# Side-chain preferences at a nanobody interface with leucyl aminopeptidase

The surface covered by the nanobody is a set of β-strands and adjoining loops, where aromatic side chains and prolines lie among several acidic residues. It belongs to a leucyl aminopeptidase from Hyphomicrobiales, of which the sequence below may be a single domain. All structures, and all judgements of how an edit affects binding, are computed rather than measured.

Target sequence: MAESILPQRQTPKLIVVAAFDRDEEGSLQAVYGPAEQQSEERAIRTAKALAGKHAGAIAWSREANPSIGEYGEPKTLFIGGDVPDME

Starting nanobody: EVQLVESGGGLVQPGRSLTLSCAASGSTSIIIAMGWYRQAPGKQRELVAAIGVSGINYADSVKGRFTISRDNAKNSIYLQMNSLRPEDTALYYCARIDIYRDGWSYWGQGTQVTVSS

In silico complex, binder last:
């Protein structure tokens, strides 16, 4: 028998895009999102388009089951331009 | 560094209400979720409520009684706890997930809620 008699449920993903512009003091401010996306491919396309219009944009994903509070390791899908540092 | 500080815990009678607050300080980054966990003595830590990019989630045991909310201007979250029961007695922790960090990577020290007649 293959892996299972029933289709195996895939782990849900949380896929997010955000974009940023600089304010008068030079600090990056969110002007788009963070907003959930339907797929990683869509997130990359959206972030690339936003990076052409704004100072920076980022797309990333992680495995997530928000209903039980489980979140996995982040995966960067795309970074363009200036995005906030972790620190 | 991000720091999370909880407040609002206390001793209350069954059926009463409390509001917990969690204030975040330190550097700002892209927040994916913030939430409340609780741990009673001898039990595993469990999710109570979370609010984030994917919306709001509650543990089944608190649905209809607890309400999570967020004040982005104050970088704070709140947990309104109504109709408290002895089973809600626990140490309540605020926690946060940032875009660049693995899982729930920032935790407060906790605030005690005790529900006893």
């Amino acid at each position: 028998m293959a892996e299972s008699i029933l289709p195996q449920r895939q782990t849900p993903k949380l896929i997010v895009v955000a974009a940023f512009d600089r304010d008068e003091e030079g600090s990056l401010q969110a002007v788009y999102g963070p907003a959930e996306q339907q797929s990683e491919e869509r997130a990359i396309r959206t972030a690339k388009a936003l990076a052409g219009k704004h100072a920076g944009a980022i797309a990333w994903s992680r495995e997530a089951n928000p209903s039980i509070g489980e979140y996995g390791e982040p995966k960067t899908l795309f970074i363009g331009g200036d995005v906030p540092d972790m620190e | 560094e991000v720091q999370l500080v909880e407040s609002g815990g206390g001793l209350v009678q069954p059926g009463r209400s409390l509001t917990l607050s969690c204030a975040a300080s330190g550097s700002t980054s892209i927040i994916i979720a913030m939430g409340w966990y609780r741990q009673a003595p001898g039990k595993q830590r469990e999710l109570v409520a979370a609010i984030g990019v994917s919306g709001i989630n509650y543990a089944d045991s608190v649905k209809g009684r607890f309400t999570i909310s967020r004040d982005n201007a104050k970088n704070s979250i709140y947990l309104q706890m109504n109709s408290l029961r002895p089973e809600d007695t626990a140490l309540y922790y605020c926690a946060r997930i940032d875009i660049y960090r693995d899982g729930w990577s920032y935790w407060g020290q906790g605030t005690q809620v005790t529900v006893s007649s």

Residues are numbered sequentially along each chain, not by an antibody scheme. In the starting model, CDR1 lies against target F20, P34 and W60, and CDR2 against target P34, E36, P66 and S67. CDR3 forms backbone hydrogen bonds to target R62 and covers the target's W60 and Y71, while the framework meets target I68 and G69. Each variant is made from the parent sequence, meaning the best design so far, and is compared with it.

## Contacts across the three binding loops

I97R, in CDR3, probably makes a far worse binder, according to the prediction. The original isoleucine rests against target Y71, whereas with arginine the nanobody cannot be placed reliably on the target. A long, charged side chain seems a poor substitute for compact hydrocarbon beside this ring.

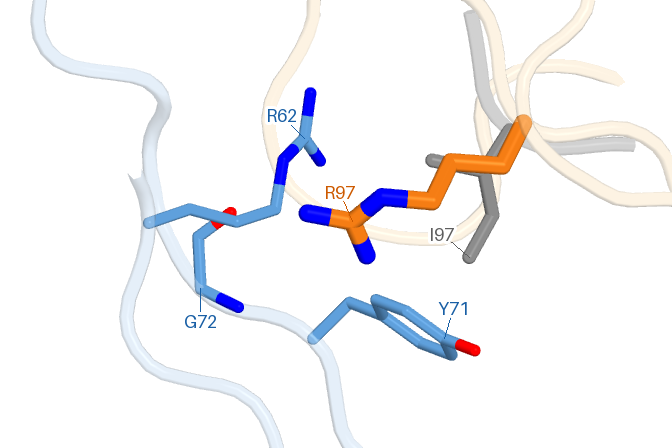
The I97R variant overlaid on the parent's pose near target R62, Y71 and G72, with the old side chain gray, the new one orange and target residues blue. Only one of the repeated predictions is pictured each time, with dashes for its possible hydrogen bonds; some don't hold up in repeat predictions, and the text doesn't count them.

Per the model, I30V in CDR1 probably leaves recognition of the target intact. Valine is one carbon smaller than isoleucine but reaches the same target residues, F20 and P34, so the extra carbon appears to contribute little. Without a clear gain, the edit is not retained.

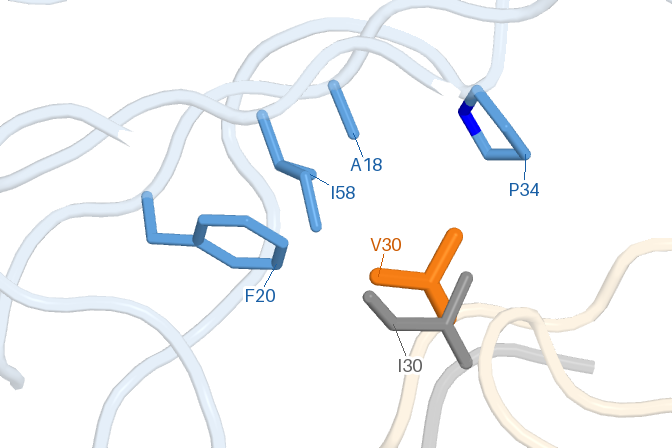
I30V beside target A18, F20, P34 and I58.

The computed verdict on N57R, in CDR2, is reduced binding. Asparagine lies against P66 and S67 in a target loop, and the arginine variant yields no trustworthy arrangement of the complex. This loop may accommodate a short, neutral amide more readily than a long cation.

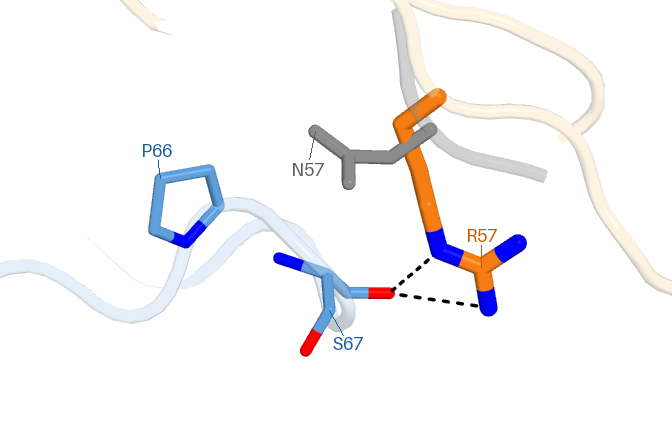
N57R with target P66 and S67.

S54D, also in CDR2, is predicted to give a worse binder. Serine touches target P66, but the binding geometry becomes uncertain with aspartate. A proline ring offers nothing to compensate a carboxylate for lost water, and nearby target E36 could repel it.

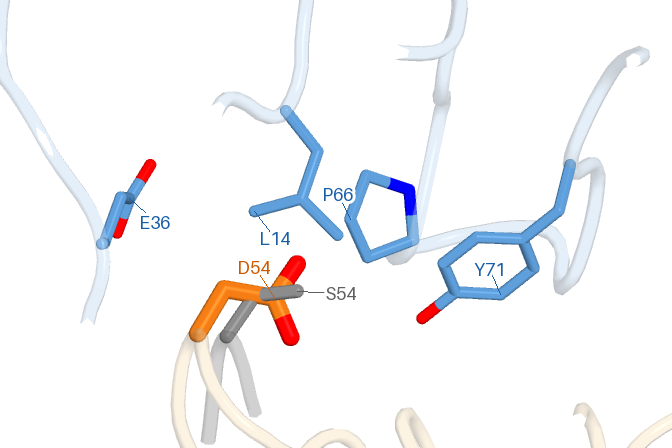
S54D among target L14, E36, P66 and Y71.

In the model, R101N in CDR3 probably enhances recognition of the target. Both residues hydrogen-bond to target R62 through the backbone, so the contacts do not explain the gain. Removing a positive charge near that arginine is one possible cause. R101N enters the parent sequence.

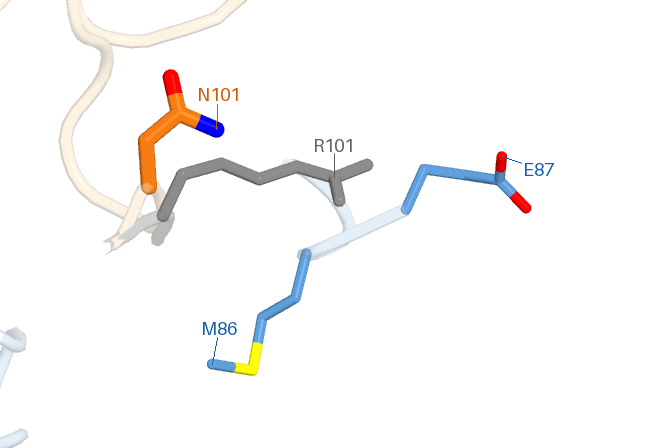
R101N near target M86 and E87.

For V53F, in CDR2, the predicted verdict is reduced binding. Valine contacts target P34, and phenylalanine extends this to target L14 and V16. Binder Y37 and W104 also gain contacts with target G69, while binder D102 loses its hydrogen bond to the backbone of target E73. The ring may shift the nanobody's seating, so that broader contact comes with a poorer overall fit.

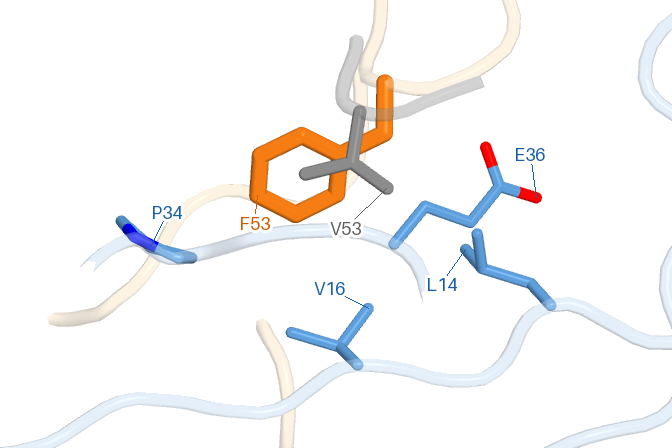
V53F with target L14, V16, P34 and E36.

## CDR1, CDR3 and the aromatic surface

I32L/D102F, spanning CDR1 and CDR3, is expected to make a much worse binder. In the parent sequence, I32 touches target W60 and Y71, and D102 hydrogen-bonds to the backbone of target E73 despite their like charges. The variant has no dependable placement. Phenylalanine removes the repulsion but cannot make that side-chain bond, and leucine alters the shape presented to the rings. Either edit could be responsible.

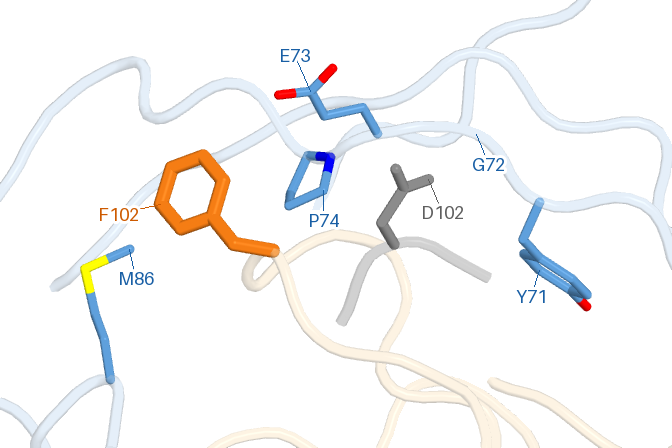
D102F, overlaid on the parent's pose, near target Y71, G72, E73, P74 and M86.

Per the model, I97R, now made alongside the inherited N101, probably impairs recognition severely. Isoleucine again lies against target Y71, and arginine again leaves the complex unresolved. The repeat suggests that the earlier penalty is a property of position 97 and does not depend on a second arginine at 101.

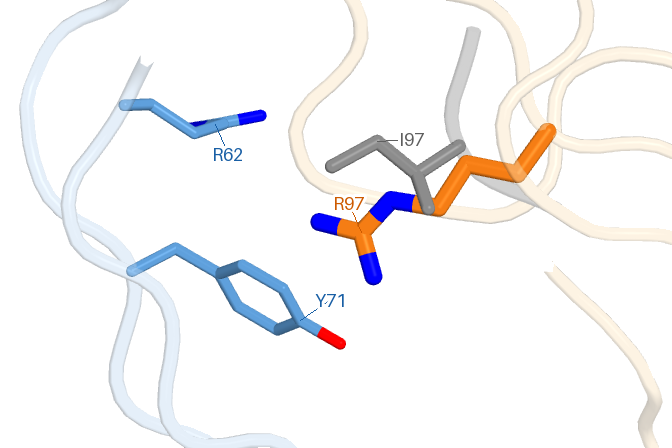
I97R beside target R62 and Y71.

The computed verdict on S29G/I30L, in CDR1, is improved binding. Serine has no persistent contact, while glycine grazes target A30 and P34. Leucine keeps the isoleucine's contact with target F20 but gives up P34, and framework Y37 gains a hydrogen bond to the backbone of target G69. A more flexible loop may settle better against F20, although neither edit can be credited alone. Both are carried forward.

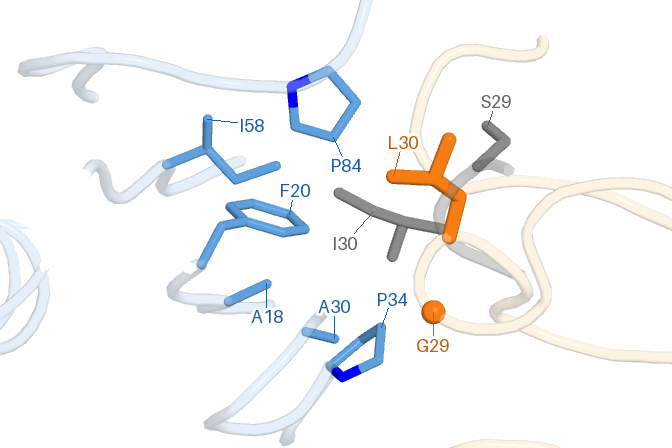
S29G/I30L among target A18, F20, A30, P34, I58 and P84.

I99E, in CDR3, is predicted to produce a far worse binder. Isoleucine sits against target V16, I58 and W60 while its backbone bonds to target R62. With glutamate, no reliable complex emerges, plausibly because burying a charge in this nonpolar patch is costly.

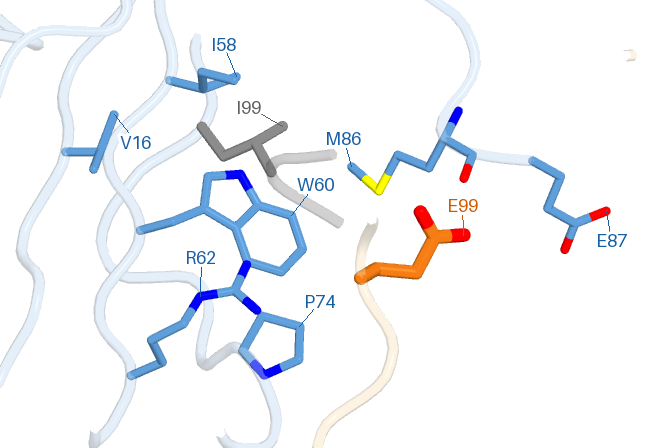
I99E, overlaid on the parent's pose, with target residues including V16, I58, W60 and R62.

## The target's P66 loop and neighbouring strands

According to the model, N57R/N101G, in CDR2 and CDR3, probably weakens recognition greatly. Arginine still touches target P66 and S67 but lacks the asparagine's hydrogen bond to the P66 backbone. Glycine preserves the backbone bond to target R62. Elsewhere, binder I32 loses contact with target Y71, and binder D102 loses its bond to target E73. N57R is unfavourable alone in the starting sequence, and glycine may add to the penalty by loosening CDR3.

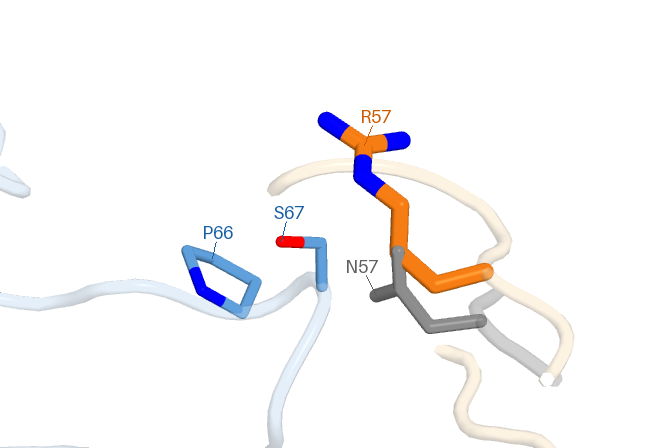
N57R beside target P66 and S67.

The predicted verdict on N57K/I97G, in the same two loops, is sharply reduced binding. In the parent sequence, N57 bonds to the backbone of target P66 and I97 covers target Y71; the variant's position is too uncertain to assign contacts. Lysine replaces the amide with another long cation, and glycine removes the packing side chain entirely. Both are plausible liabilities, but their effects cannot be separated.

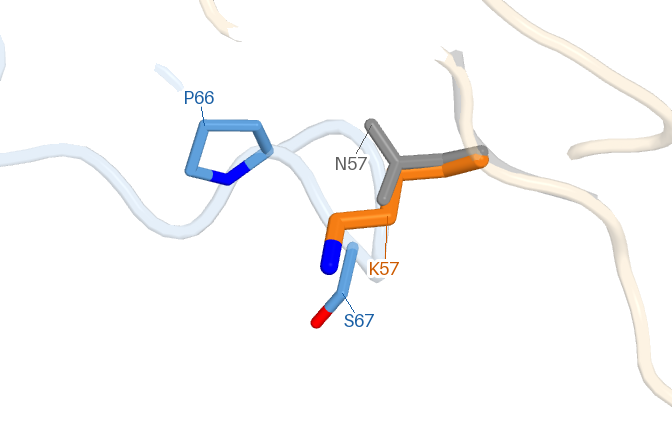
N57K, overlaid on the parent's pose, with target P66 and S67.

I32D, in CDR1, is modelled as a much worse binder. Isoleucine now lies against target R62 and Y71. Although aspartate could in principle pair with that arginine, the variant finds no convincing orientation. The position appears to need nonpolar packing more than a complementary charge.

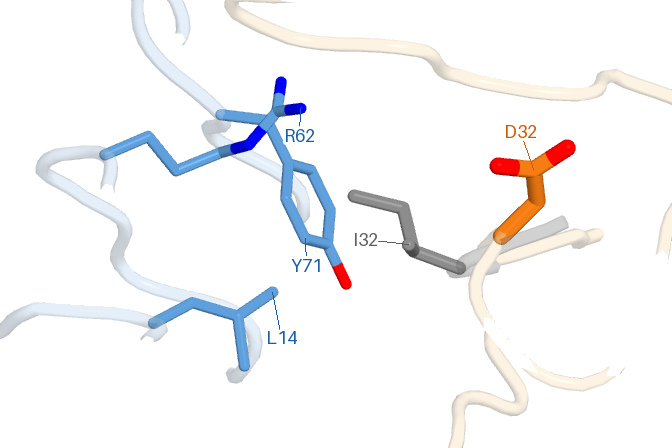
I32D, overlaid on the parent's pose, near target L14, R62 and Y71.

Per the model, I99L/D102P in CDR3 probably impairs recognition of the target. Leucine keeps target W60 and the backbone bond to R62 but no longer reaches V16 or I58. Proline rests against target E73 and P74, without the aspartate's hydrogen bond. Binder D98 gains a backbone bond to target R62, which apparently does not offset the reduced packing, the lost bond or both.

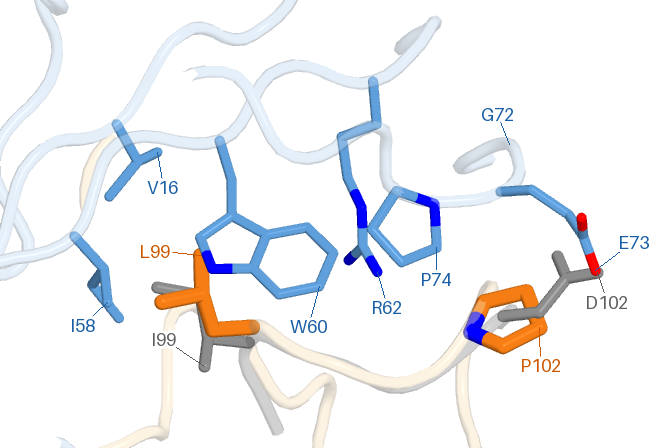
I99L/D102P with target V16, I58, W60, R62, G72, E73 and P74.

## The surfaces around target F20 and Y71

The computed verdict on G29M, in CDR1, is improved binding. Where glycine only brushes target A30 and P34, methionine lies against target F20, L28, Q29 and P84. Its flexible, largely nonpolar chain seems to fill unused space without costing contacts elsewhere. M29 becomes part of the parent sequence.

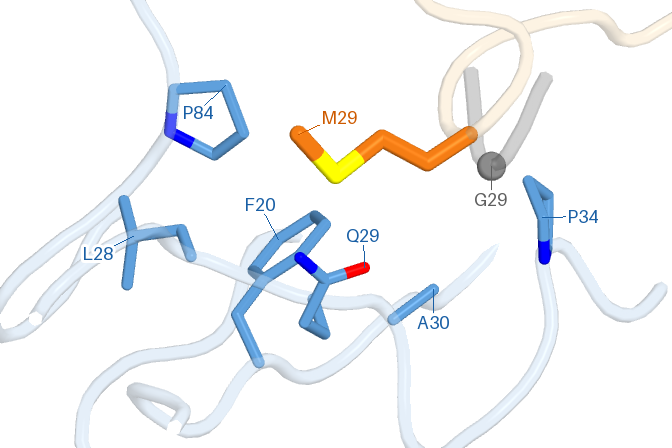
G29M among target F20, L28, Q29, A30, P34 and P84.

I97V/D98R, in CDR3, is expected to give a far worse binder. Valine retains contact with target Y71. Arginine, like aspartate, only skims target R62, and it adds a glancing contact with target E87. Binder V53 exchanges target L14 for E36, and binder Y100 takes over target I58 from binder I99. These shifts suggest a less favourable seating, which cannot be assigned to either edit.

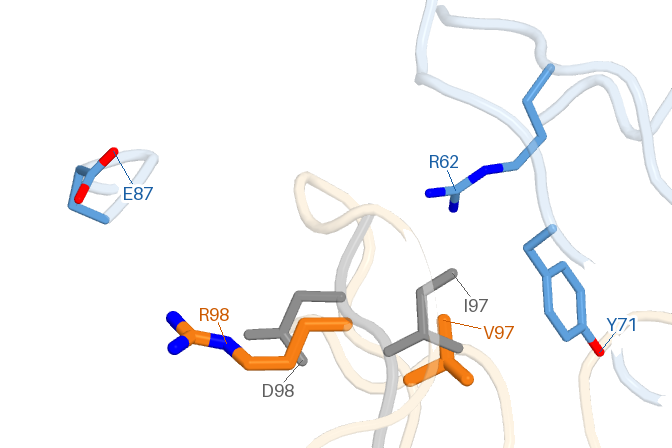
I97V/D98R near target R62, Y71 and E87.

In the model, G103V in CDR3 probably damages recognition severely. Glycine lightly touches target R62, Y71 and G72, whereas valine makes no lasting contact. Binder W104 gains packing against target G69, but binder Y37 and N57 lose their bonds to the target backbone, and binder I99 loses target I58. Glycine may permit a loop shape or a close approach that a branched side chain prevents.

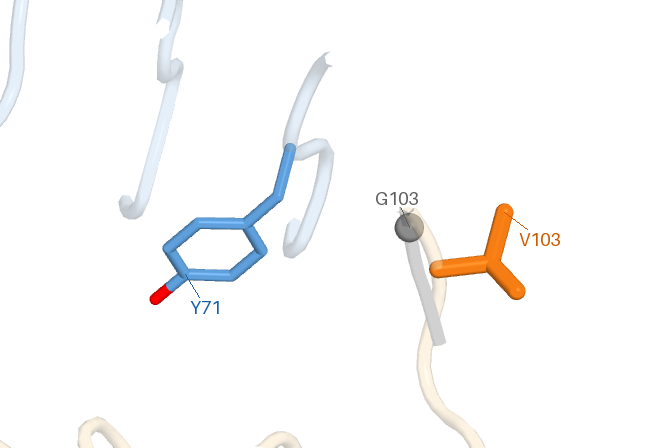
G103V beside target Y71.

For M29Y, in CDR1, the predicted verdict is greatly reduced binding. Tyrosine keeps target F20 and P84 and adds A30, but loses the methionine's contacts with L28 and Q29. Binder I99 also parts from target I58. A rigid ring seems unable to follow this surface as methionine does, so size alone is unlikely to explain methionine's advantage over glycine.

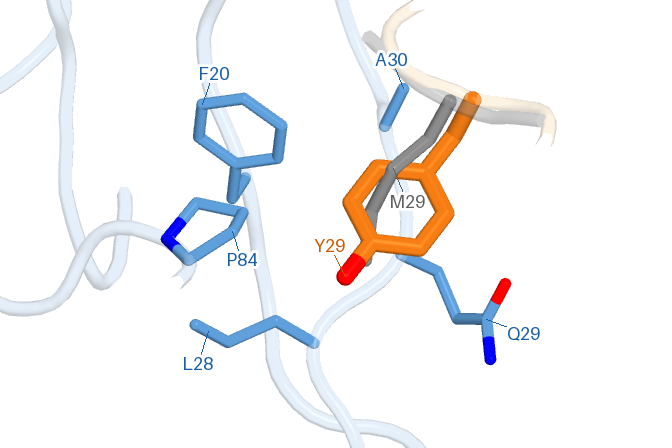
M29Y with target F20, L28, Q29, A30 and P84.

## The interface as a whole

The best design carries S29M/I30L/R101N relative to the starting nanobody. It is predicted to bind far better, and its interface is modelled with confidence.

Final nanobody: EVQLVESGGGLVQPGRSLTLSCAASGSTMLIIAMGWYRQAPGKQRELVAAIGVSGINYADSVKGRFTISRDNAKNSIYLQMNSLRPEDTALYYCARIDIYNDGWSYWGQGTQVTVSS

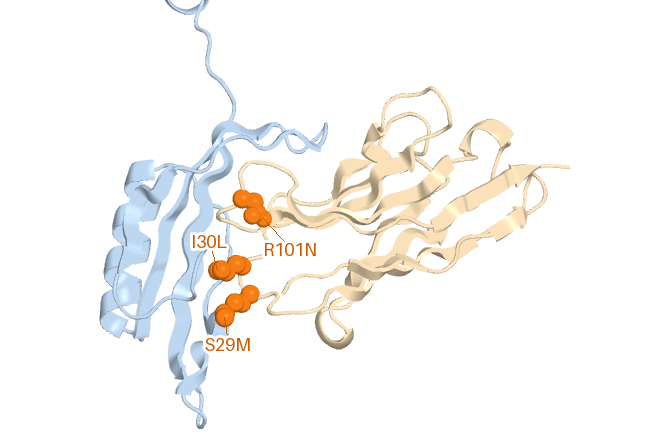
The whole final complex, with the target pale blue, the binder pale orange and the side chains that differ from the start as orange spheres.

The predictions favour a nonpolar centre of closely fitted aliphatic side chains. Binder I99 covers target V16, I58 and W60, while binder I32 and I97 meet target Y71. In CDR1, flexible methionine suits position 29, accompanied by leucine at 30 against target F20, although the leucine's separate contribution is unknown. Binder Y37, L47, Y100 and W104 also contribute contacts, but no variant tests them.

Around this centre, the favoured side chains are small or polar: valine at 53, serine at 54, asparagine at 57 and 101, and glycine at 103. N57 and D102 hydrogen-bond to the target backbone, though D102 is only ever replaced together with another residue. The predictions argue against charge at 32, 54, 97 or 99, long cations at 57, aromatic rings at 29 or 53, and added bulk at 103. On this surface, a new contact appears most useful when it leaves the existing packing and hydrogen bonds in place.